A glutamate on a helix of the target, ringed by side chains of the binder's heavy chain, was the most distinctive residue of this site. The target was the late competence development protein ComFB from Eubacteriales, or possibly one domain of it, and the binder was an antibody Fv. All structures and binding effects came from computation, not measurement.

Target sequence: MLENHTEHLIREVLSENKQMYPSCNWAKWEDDVIQTVLNKMPPKYFLSTSDDAERLAYKYDKRLRMDALIKITEAVSEICVEE

Starting binder: VH: QVQLQQSGADLVRPGASVKLSCTASGFTFSDSLMHWVKQRPEQGLEWIGRISISRRKTKYAPKFQDKATLTADTSSNTAYLQLSSLTSEDTAVYYCGRFIKYASWGQGTTLTVSS VL: DIVMTQSQKLMSTSVGDRVSITCKASQIISLNLAWYQQKPGQSPKPLIYLAFLRQTGVPDRFTGSGSGTDFTLTINNVQSDDLADYFCLQIQGFPYTFGAGTKLELK

Co-folded model of the target and the binder:
């Protein structure tokens, strides 16, 4: 099975850092924020049978996770200002 | 190369209105979140508000809600700050800029409100 | 409004020194802080975003630290070109607010 691991990464980084955005109504805006970030990051797909070492190297890439956090912050600043 | 080119210095009378411009190049204007900032020597830097170009949504600091209007024209890559009912308190340098990772500011526009 | 306090209005230093400029938020702002440099007659120059990330082209002798309410801009090996005003900016909540600034000058 082919899986989009960029979305998994973005969801993980957001989940770990939601406390940075206390005034964002996540029930309303979470999907908009994630969509915005997904459209600004290169997609990475893995097969479900792919080597675990490669998947884990992607998942724990600190530069990539920081880039996701920066893009989440920018998306929140644009989107989560309503209500 | 990123550039925010602001309109030139302006001298206006109290009670008038003025529209300051900020023209962008070197980045995708339609994806931008454009901020405006007022600077006076004794009061420092004050955030006026911002406009999301793609969402056509504005947010203002409360003290500027009845003073400032932010607009944008995507065909000319230009953001505008309109100031109404001018008083001497509006004499300042006004900056446009982007924040966070791609932070960049224009050179500033000096506005003088004088009788 | 979130008040950003820079308790040091003026700091005197010498070339080669290490200087720490502080900024305190009136409430928790997490990492939502930026540092700016401004010289007379110029627009503010971005230095640091998200409390510790350097803007492109900023020398690594400038470092940002802190989270929550207490933040520090550290300048190692101060050079004459670093003599300027330094401001913090919070972007946690509206309205966004700036510190009043810290002027760095030579002894």
């Amino acid at each position: 099975m082919l899986e989009n691991h960029t979305e998994h990464l973005i969801r993980e980084v957001l989940s770990e850092n939601k406390q940075m955005y206390p005034s964002c109504n996540w029930a309303k805006w979470e999907d908009d924020v994630i969509q915005t970030v997904l459209n600004k990051m290169p997609p990475k797909y893995f097969l479900s049978t792919s080597d675990d070492a490669e998947r884990l190297a992607y998942k724990y890439d600190k530069r990539l996770r920081m880039d996701a956090l920066i893009k989440i912050t920018e998306a929140v600043s644009e989107i989560c200002v309503e209500e | 190369q990123v550039q925010l080119q602001q309109s030139g210095a302006d001298l206006v009378r109290p009670g008038a209105s003025v529209k300051l411009s900020c023209t962008a190049s070197g980045f995708t204007f339609s994806d931008s979140l454009m901020h405006w900032v007022k600077q006076r020597p004794e009061q420092g830097l004050e955030w006026i508000g911002r406009i999301s170009i793609s969402r056509r949504k504005t947010k203002y600091a409360p003290k500027f809600q009845d003073k400032a209007t932010l607009t944008a024209d995507t065909s000319s890559n230009t953001a505008y700050l309109q100031l109404s009912s001018l008083t001497s308190e509006d004499t300042a340098v006004y900056y446009c800029g982007r924040f966070i990772k791609y932070a960049s500011w224009g050179q500033g526009t000096t506005l003088t409100v004088s009788s | 409004d979130i008040v950003m306090t820079q308790s040091q209005k003026l700091m005197s230093t010498s070339v080669g020194d290490r200087v720490s400029i502080t900024c305190k938020a009136s409430q928790i702002i997490s990492l939502n802080l930026a540092w700016y440099q401004q010289k007379p007659g110029q627009s503010p120059k971005p230095l640091i975003y998200l409390a510790f990330l350097r803007q492109t082209g900023v020398p690594d002798r400038f470092t940002g630290s802190g989270s929550g309410t207490d933040f520090t801009l550290t300048i190692n090996n101060v050079q004459s070109d670093d003599l300027a005003d330094y401001f913090c900016l919070q972007i946690q909540g509206f309205p966004y607010t700036f510190g009043a600034g810290t002027k760095l000058e030579l002894k």

Numbering ran sequentially along each chain; residues marked heavy or light are the binder's. Each round was compared with the baseline, the best design up to that point.

## Round 1

Light Gln92, in CDR-L3, packed against target Pro22 and was changed to Met. The substitution likely made the binder looser than the baseline and was dropped. Methionine touched target Met20 as well as Pro22, so extra hydrophobic contact at this loop was apparently not enough to help.

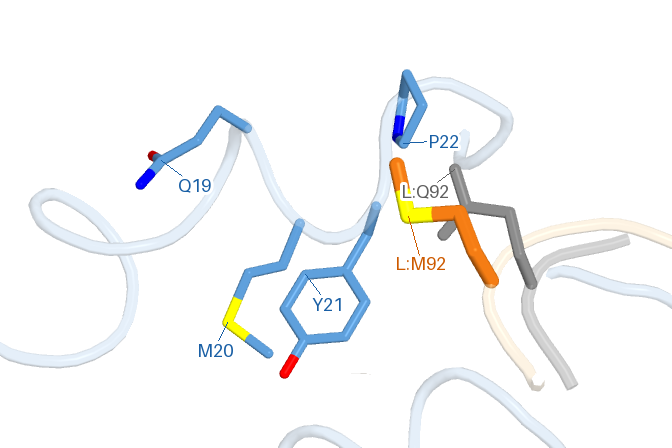
Light Gln92 to Met beside target Met20 and Pro22, with the old side chain gray, the new one orange and target residues blue. Only one of the repeated predictions is pictured each time, with dashes for its possible hydrogen bonds; the discussion ignores those that don't recur across predictions.

## Round 2

Light Asn32, in CDR-L1, hydrogen-bonded to the backbone of target Met20 and was changed to Tyr. Predicted binding was far worse than the baseline's. The complex could not be modelled with confidence, though a large ring may have been hard to fit so near the target backbone.

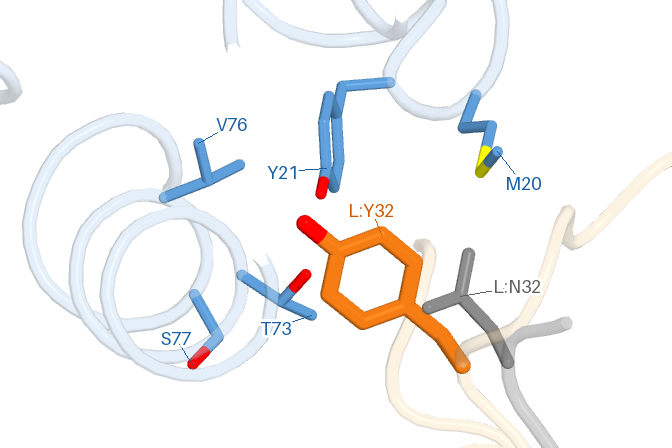
Light Asn32 to Tyr, with target Met20, Tyr21 and Thr73.

## Round 3

Light Leu31, which lay against target Met20, was changed to Val. Predicted binding to the target was greatly reduced. No reliable placement emerged, leaving the cause uncertain; valine is shorter and branches nearer the backbone, which may have suited CDR-L1 poorly.

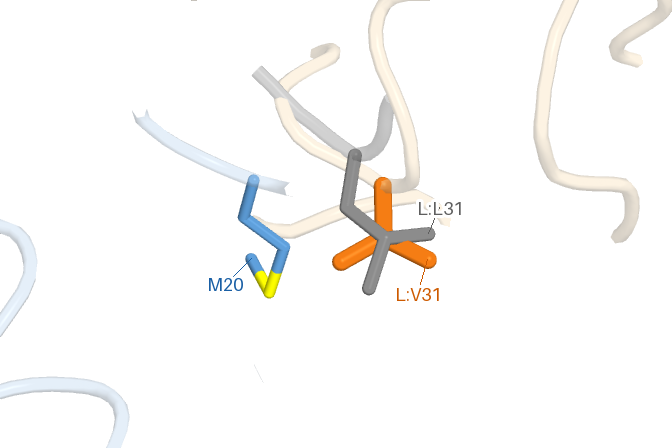
Light Leu31 to Val, with target Met20.

## Round 4

Light Asn32 to Leu replaced the amide bonded to the backbone of target Met20. This likely made the binder far looser, and the baseline stood. Leucine packed against target Met20 and Tyr21 but could not hydrogen-bond, and heavy Lys101 lost its backbone hydrogen bond to target Glu74. In this background, the new packing seemingly failed to repay those losses.

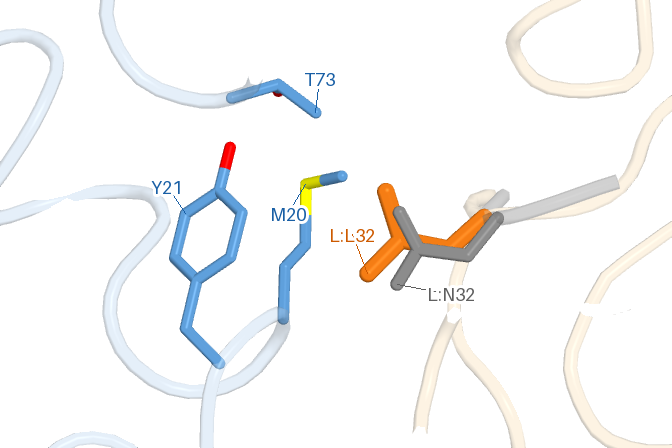
Light Asn32 to Leu, with target Met20, Tyr21 and Thr73.

## Round 5

Light Gln92, resting against target Pro22, was changed to Ala. Predicted binding was better than the baseline's, and this design became the new baseline. Alanine only grazed target Ser23. Together with the methionine result, this suggested that a small side chain let the neighbouring loops settle more comfortably.

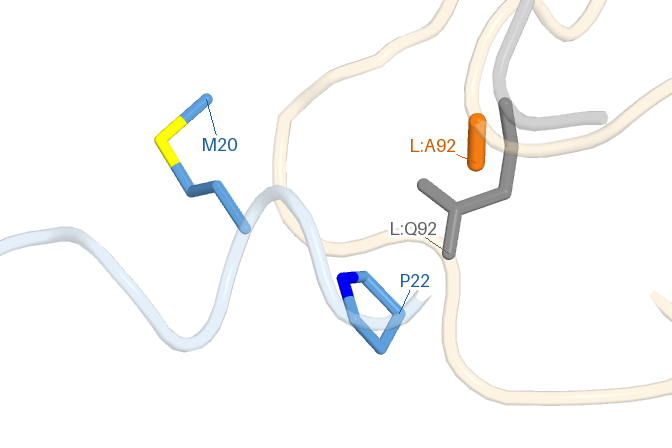
Light Gln92 to Ala, with target Met20 and Pro22.

## Round 6

Light Tyr96, in CDR-L3, brushed target Ser77 and was changed to Trp. Predicted binding was essentially unaltered, and tyrosine was kept. The larger ring made equally marginal contact, probably explaining its small effect. A salt bridge appeared between heavy Arg55 and target Glu82 without evident benefit.

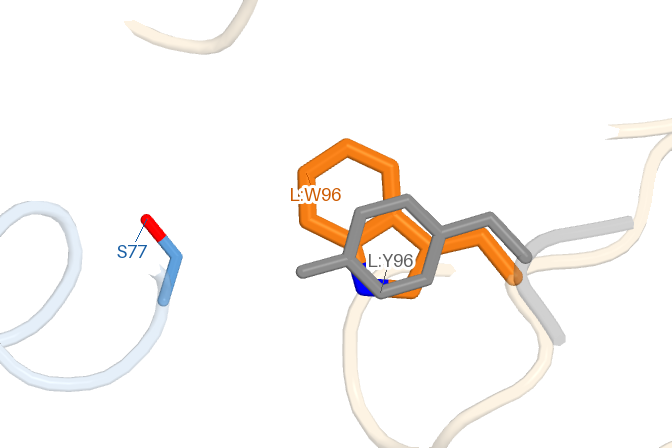
Light Tyr96 to Trp, with target Ser77.

## Round 7

Light Phe94, in CDR-L3, packed against target Val81 and was changed to Tyr. The binder was likely neither tighter nor looser, so the baseline remained. The added hydroxyl allowed a hydrogen bond to the backbone of target Ser77, but the Val81 packing disappeared, perhaps an even trade.

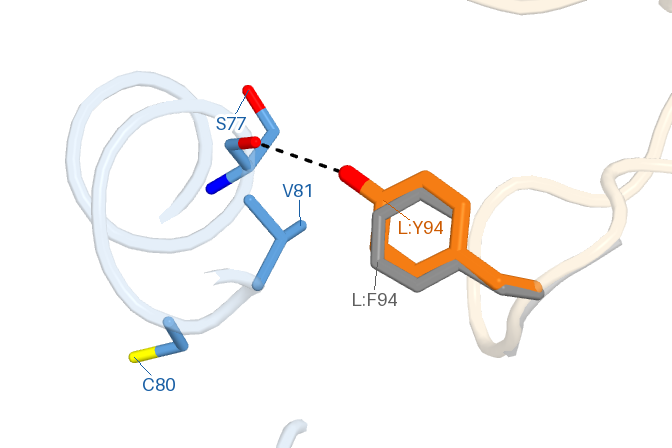
Light Phe94 to Tyr, with target Ser77 and Val81.

## Round 8

Light Tyr49, a framework residue lying against target Ile70, was changed to Phe. Predicted binding was on par with the baseline's, and the substitution was not retained. Phenylalanine preserved the Ile70 contact, suggesting that the hydroxyl was dispensable. Heavy Lys59 lost contact with target Val81 at no apparent cost.

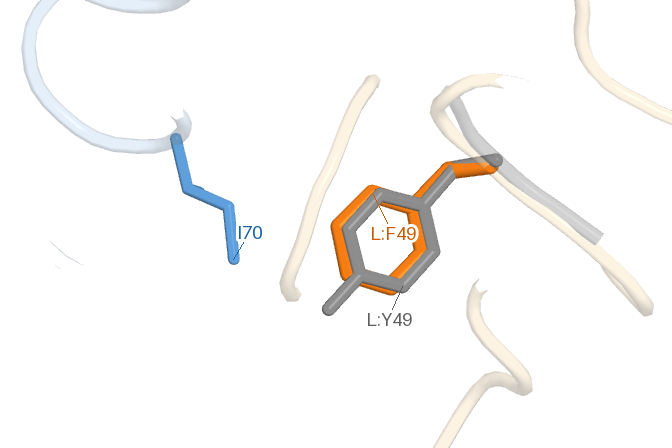
Light Tyr49 to Phe, with target Ile70.

## Round 9

Heavy Ser54, in CDR-H2, hydrogen-bonded to target Glu78, the glutamate at the heart of the site, and was changed to Gln. Modelled binding was about unchanged, and serine stayed. Glutamine scarcely reached Glu78, and heavy Lys59 again left target Val81. The serine's bond seemed expendable, perhaps because other heavy residues still held the glutamate.

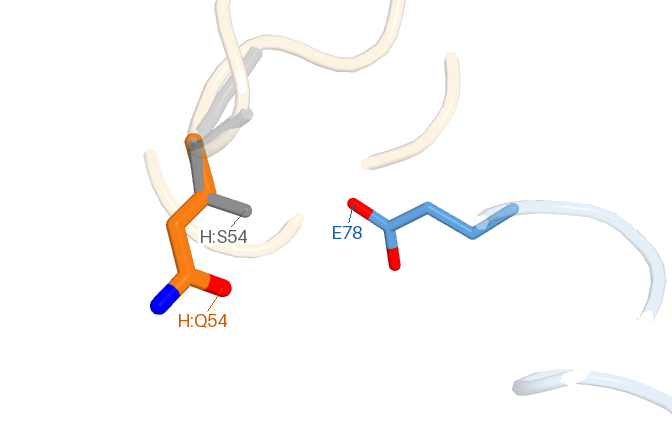
Heavy Ser54 to Gln, with target Glu78.

## Round 10

Heavy Ser52, which both packed against and hydrogen-bonded to target Glu78, was changed to Tyr. This likely made the binder far looser and was discarded. The model gave no dependable arrangement of the complex. A space that suited serine plausibly had no room for an aromatic ring.

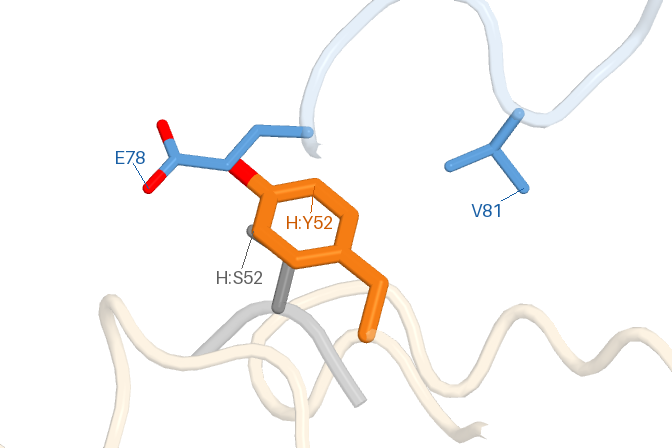
Heavy Ser52 to Tyr, with target Glu78 and Val81.

## Round 11

Heavy Lys101 to Glu, light Asn32 to Leu and light Gln55 to Tyr were made together. Lys101, in CDR-H3, had packed against target Ile70 near the like-charged target Lys71. Asn32 had bonded to the backbone of target Met20, while Gln55 had no persistent target contact. Predicted binding was better than the baseline's, and all three were carried forward.

Heavy Glu101 kept the Ile70 contact and formed a salt bridge with Lys71, although it lay near the acidic target Asp67. Light Leu32 packed against target Met20 and Tyr21, and light Tyr55 made no steady contact. Turning repulsion into attraction was a plausible contribution, but no substitution could be credited individually. Leu32 had fared badly alone, so its effect apparently depended on the surrounding sequence.

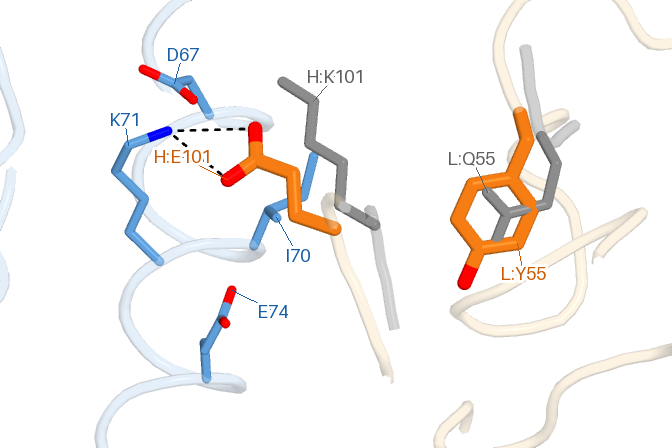
Heavy Lys101 to Glu and light Gln55 to Tyr, with target Asp67, Ile70, Lys71 and Glu74.

## Round 12

Light Leu53, in CDR-L2, packed against target Met66 and Ile70 and was changed to Phe. Predicted binding was reduced, and leucine was kept. Phenylalanine touched Met66 but not Ile70, and neighbouring light Phe52 lost Met66. The rigid ring probably fitted this hydrophobic patch less well, despite added packing of heavy Glu101 on target Lys71 and light Leu31 on target Met20.

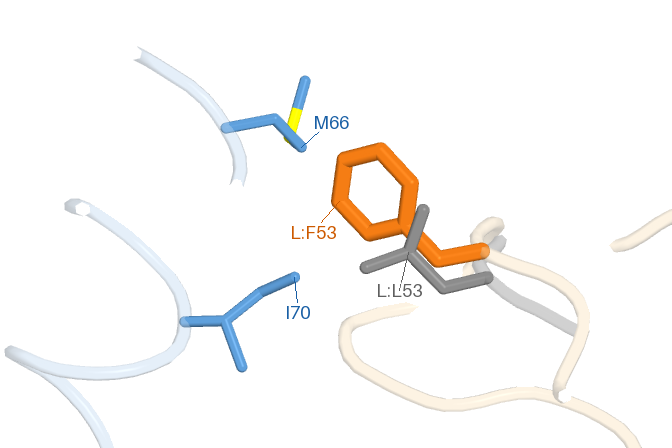
Light Leu53 to Phe, with target Met66 and Ile70.

## Round 13

Heavy Leu33 to His, heavy Ser52 to Arg and heavy Ile100 to His were combined. Leu33 had packed against target Ser77 and Glu78, Ser52 had bonded to Glu78, and Ile100 had covered target Thr73 and Glu74. The combination likely made the binder far looser and was dropped.

Heavy His33 touched Glu78 alone, heavy Arg52 paired with target Asp32 and lay against target Ile79, and heavy His100 packed against Glu74 and Glu78, hydrogen-bonding to the latter. Glu78 also gained a hydrogen bond from heavy His35 and a salt bridge with heavy Arg50, and the backbone of light Ile91 bonded to Ser77. However, heavy Ser54 lost Glu78, and heavy Arg55 lost both Glu78 and Ile79. The new polar contacts apparently did not compensate for the disrupted packing, though no single substitution could be blamed.

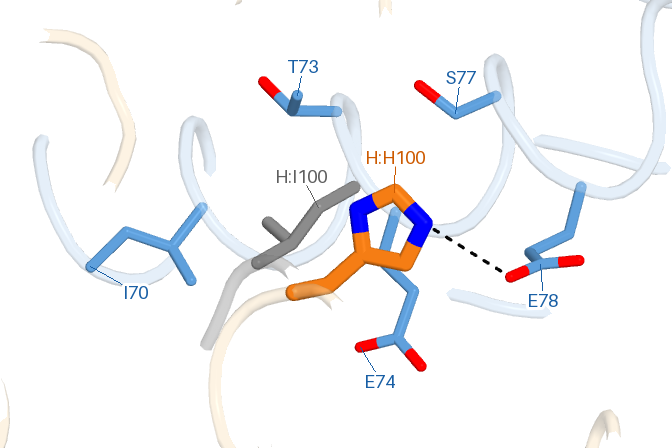
Heavy Ile100 to His, with target Thr73, Glu74 and Glu78.

## Round 14

Light Leu31, by now only skimming target Met20, was changed to Glu. Predicted binding was worse than the baseline's, so leucine remained. Glutamate touched Met20 just as lightly, and the contacts did not explain the decline. As with valine, an effect on the shape of CDR-L1 was possible.

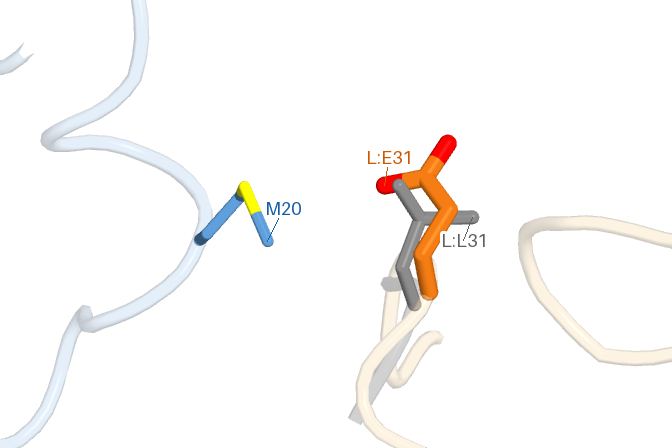
Light Leu31 to Glu, with target Met20.

## Round 15

Light Phe94, which had no lasting target contact in this baseline, was changed to Tyr. Predicted binding was enhanced, and the substitution was adopted. Tyrosine hydrogen-bonded to the backbone of target Ser77 and packed against Ser77 and Val81. Unlike in round 7, it gave up no existing contact, which probably explained the different result.

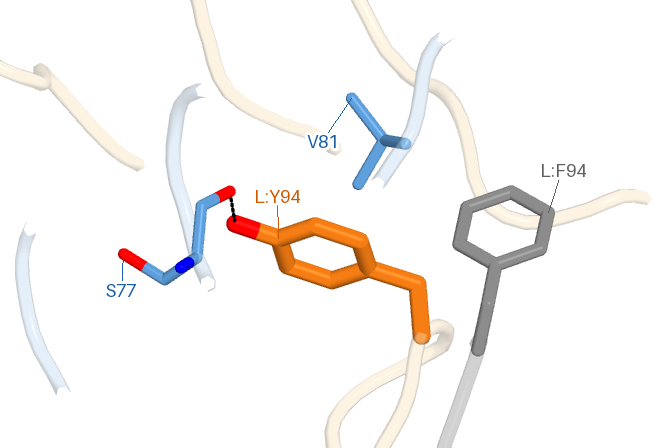
Light Phe94 to Tyr, with target Ser77 and Val81.

## The resulting design

The best design carried heavy Lys101 to Glu and light Asn32 to Leu, Gln55 to Tyr, Gln92 to Ala and Phe94 to Tyr. It was predicted to bind far better than the starting binder, with a confidently modelled interface.

Final binder: VH: QVQLQQSGADLVRPGASVKLSCTASGFTFSDSLMHWVKQRPEQGLEWIGRISISRRKTKYAPKFQDKATLTADTSSNTAYLQLSSLTSEDTAVYYCGRFIEYASWGQGTTLTVSS VL: DIVMTQSQKLMSTSVGDRVSITCKASQIISLLLAWYQQKPGQSPKPLIYLAFLRYTGVPDRFTGSGSGTDFTLTINNVQSDDLADYFCLQIAGYPYTFGAGTKLELK

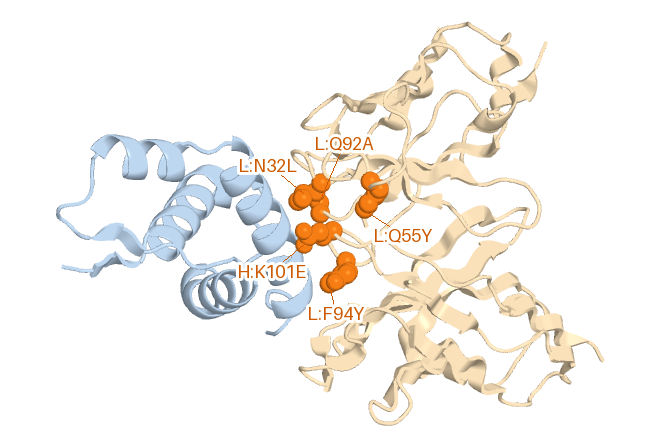
The whole final complex, with the target pale blue, the binder pale orange and side chains differing from the start as orange spheres.

## What the predictions favored

At target Glu78 and its helix, the predictions favored small, polar heavy Ser52 alongside heavy Arg50 and Arg55, with aliphatic heavy Leu33 and Ile100 supplying packing. Heavy 54 tolerated either serine or glutamine. Target Met66 and Ile70 suited a hydrophobic surface of light Leu50, Phe52 and Leu53, with either tyrosine or phenylalanine at light 49.

Near target Lys71, the favored design had an acid at heavy 101, accompanied by light Leu32 against target Met20 and Tyr21 and by light Tyr55; their benefit was seen only as a group. Light 31 was best left as leucine, and light 92 did best as small alanine. Tyrosine at light 94 helped when it could reach both the target Ser77 backbone and Val81.

The predictions disfavored bulk at heavy 52, the tested rings at light 32 and 53, valine or glutamate at light 31, and methionine at light 92. They also argued against crowding target Glu78 with new polar partners at the expense of existing packing.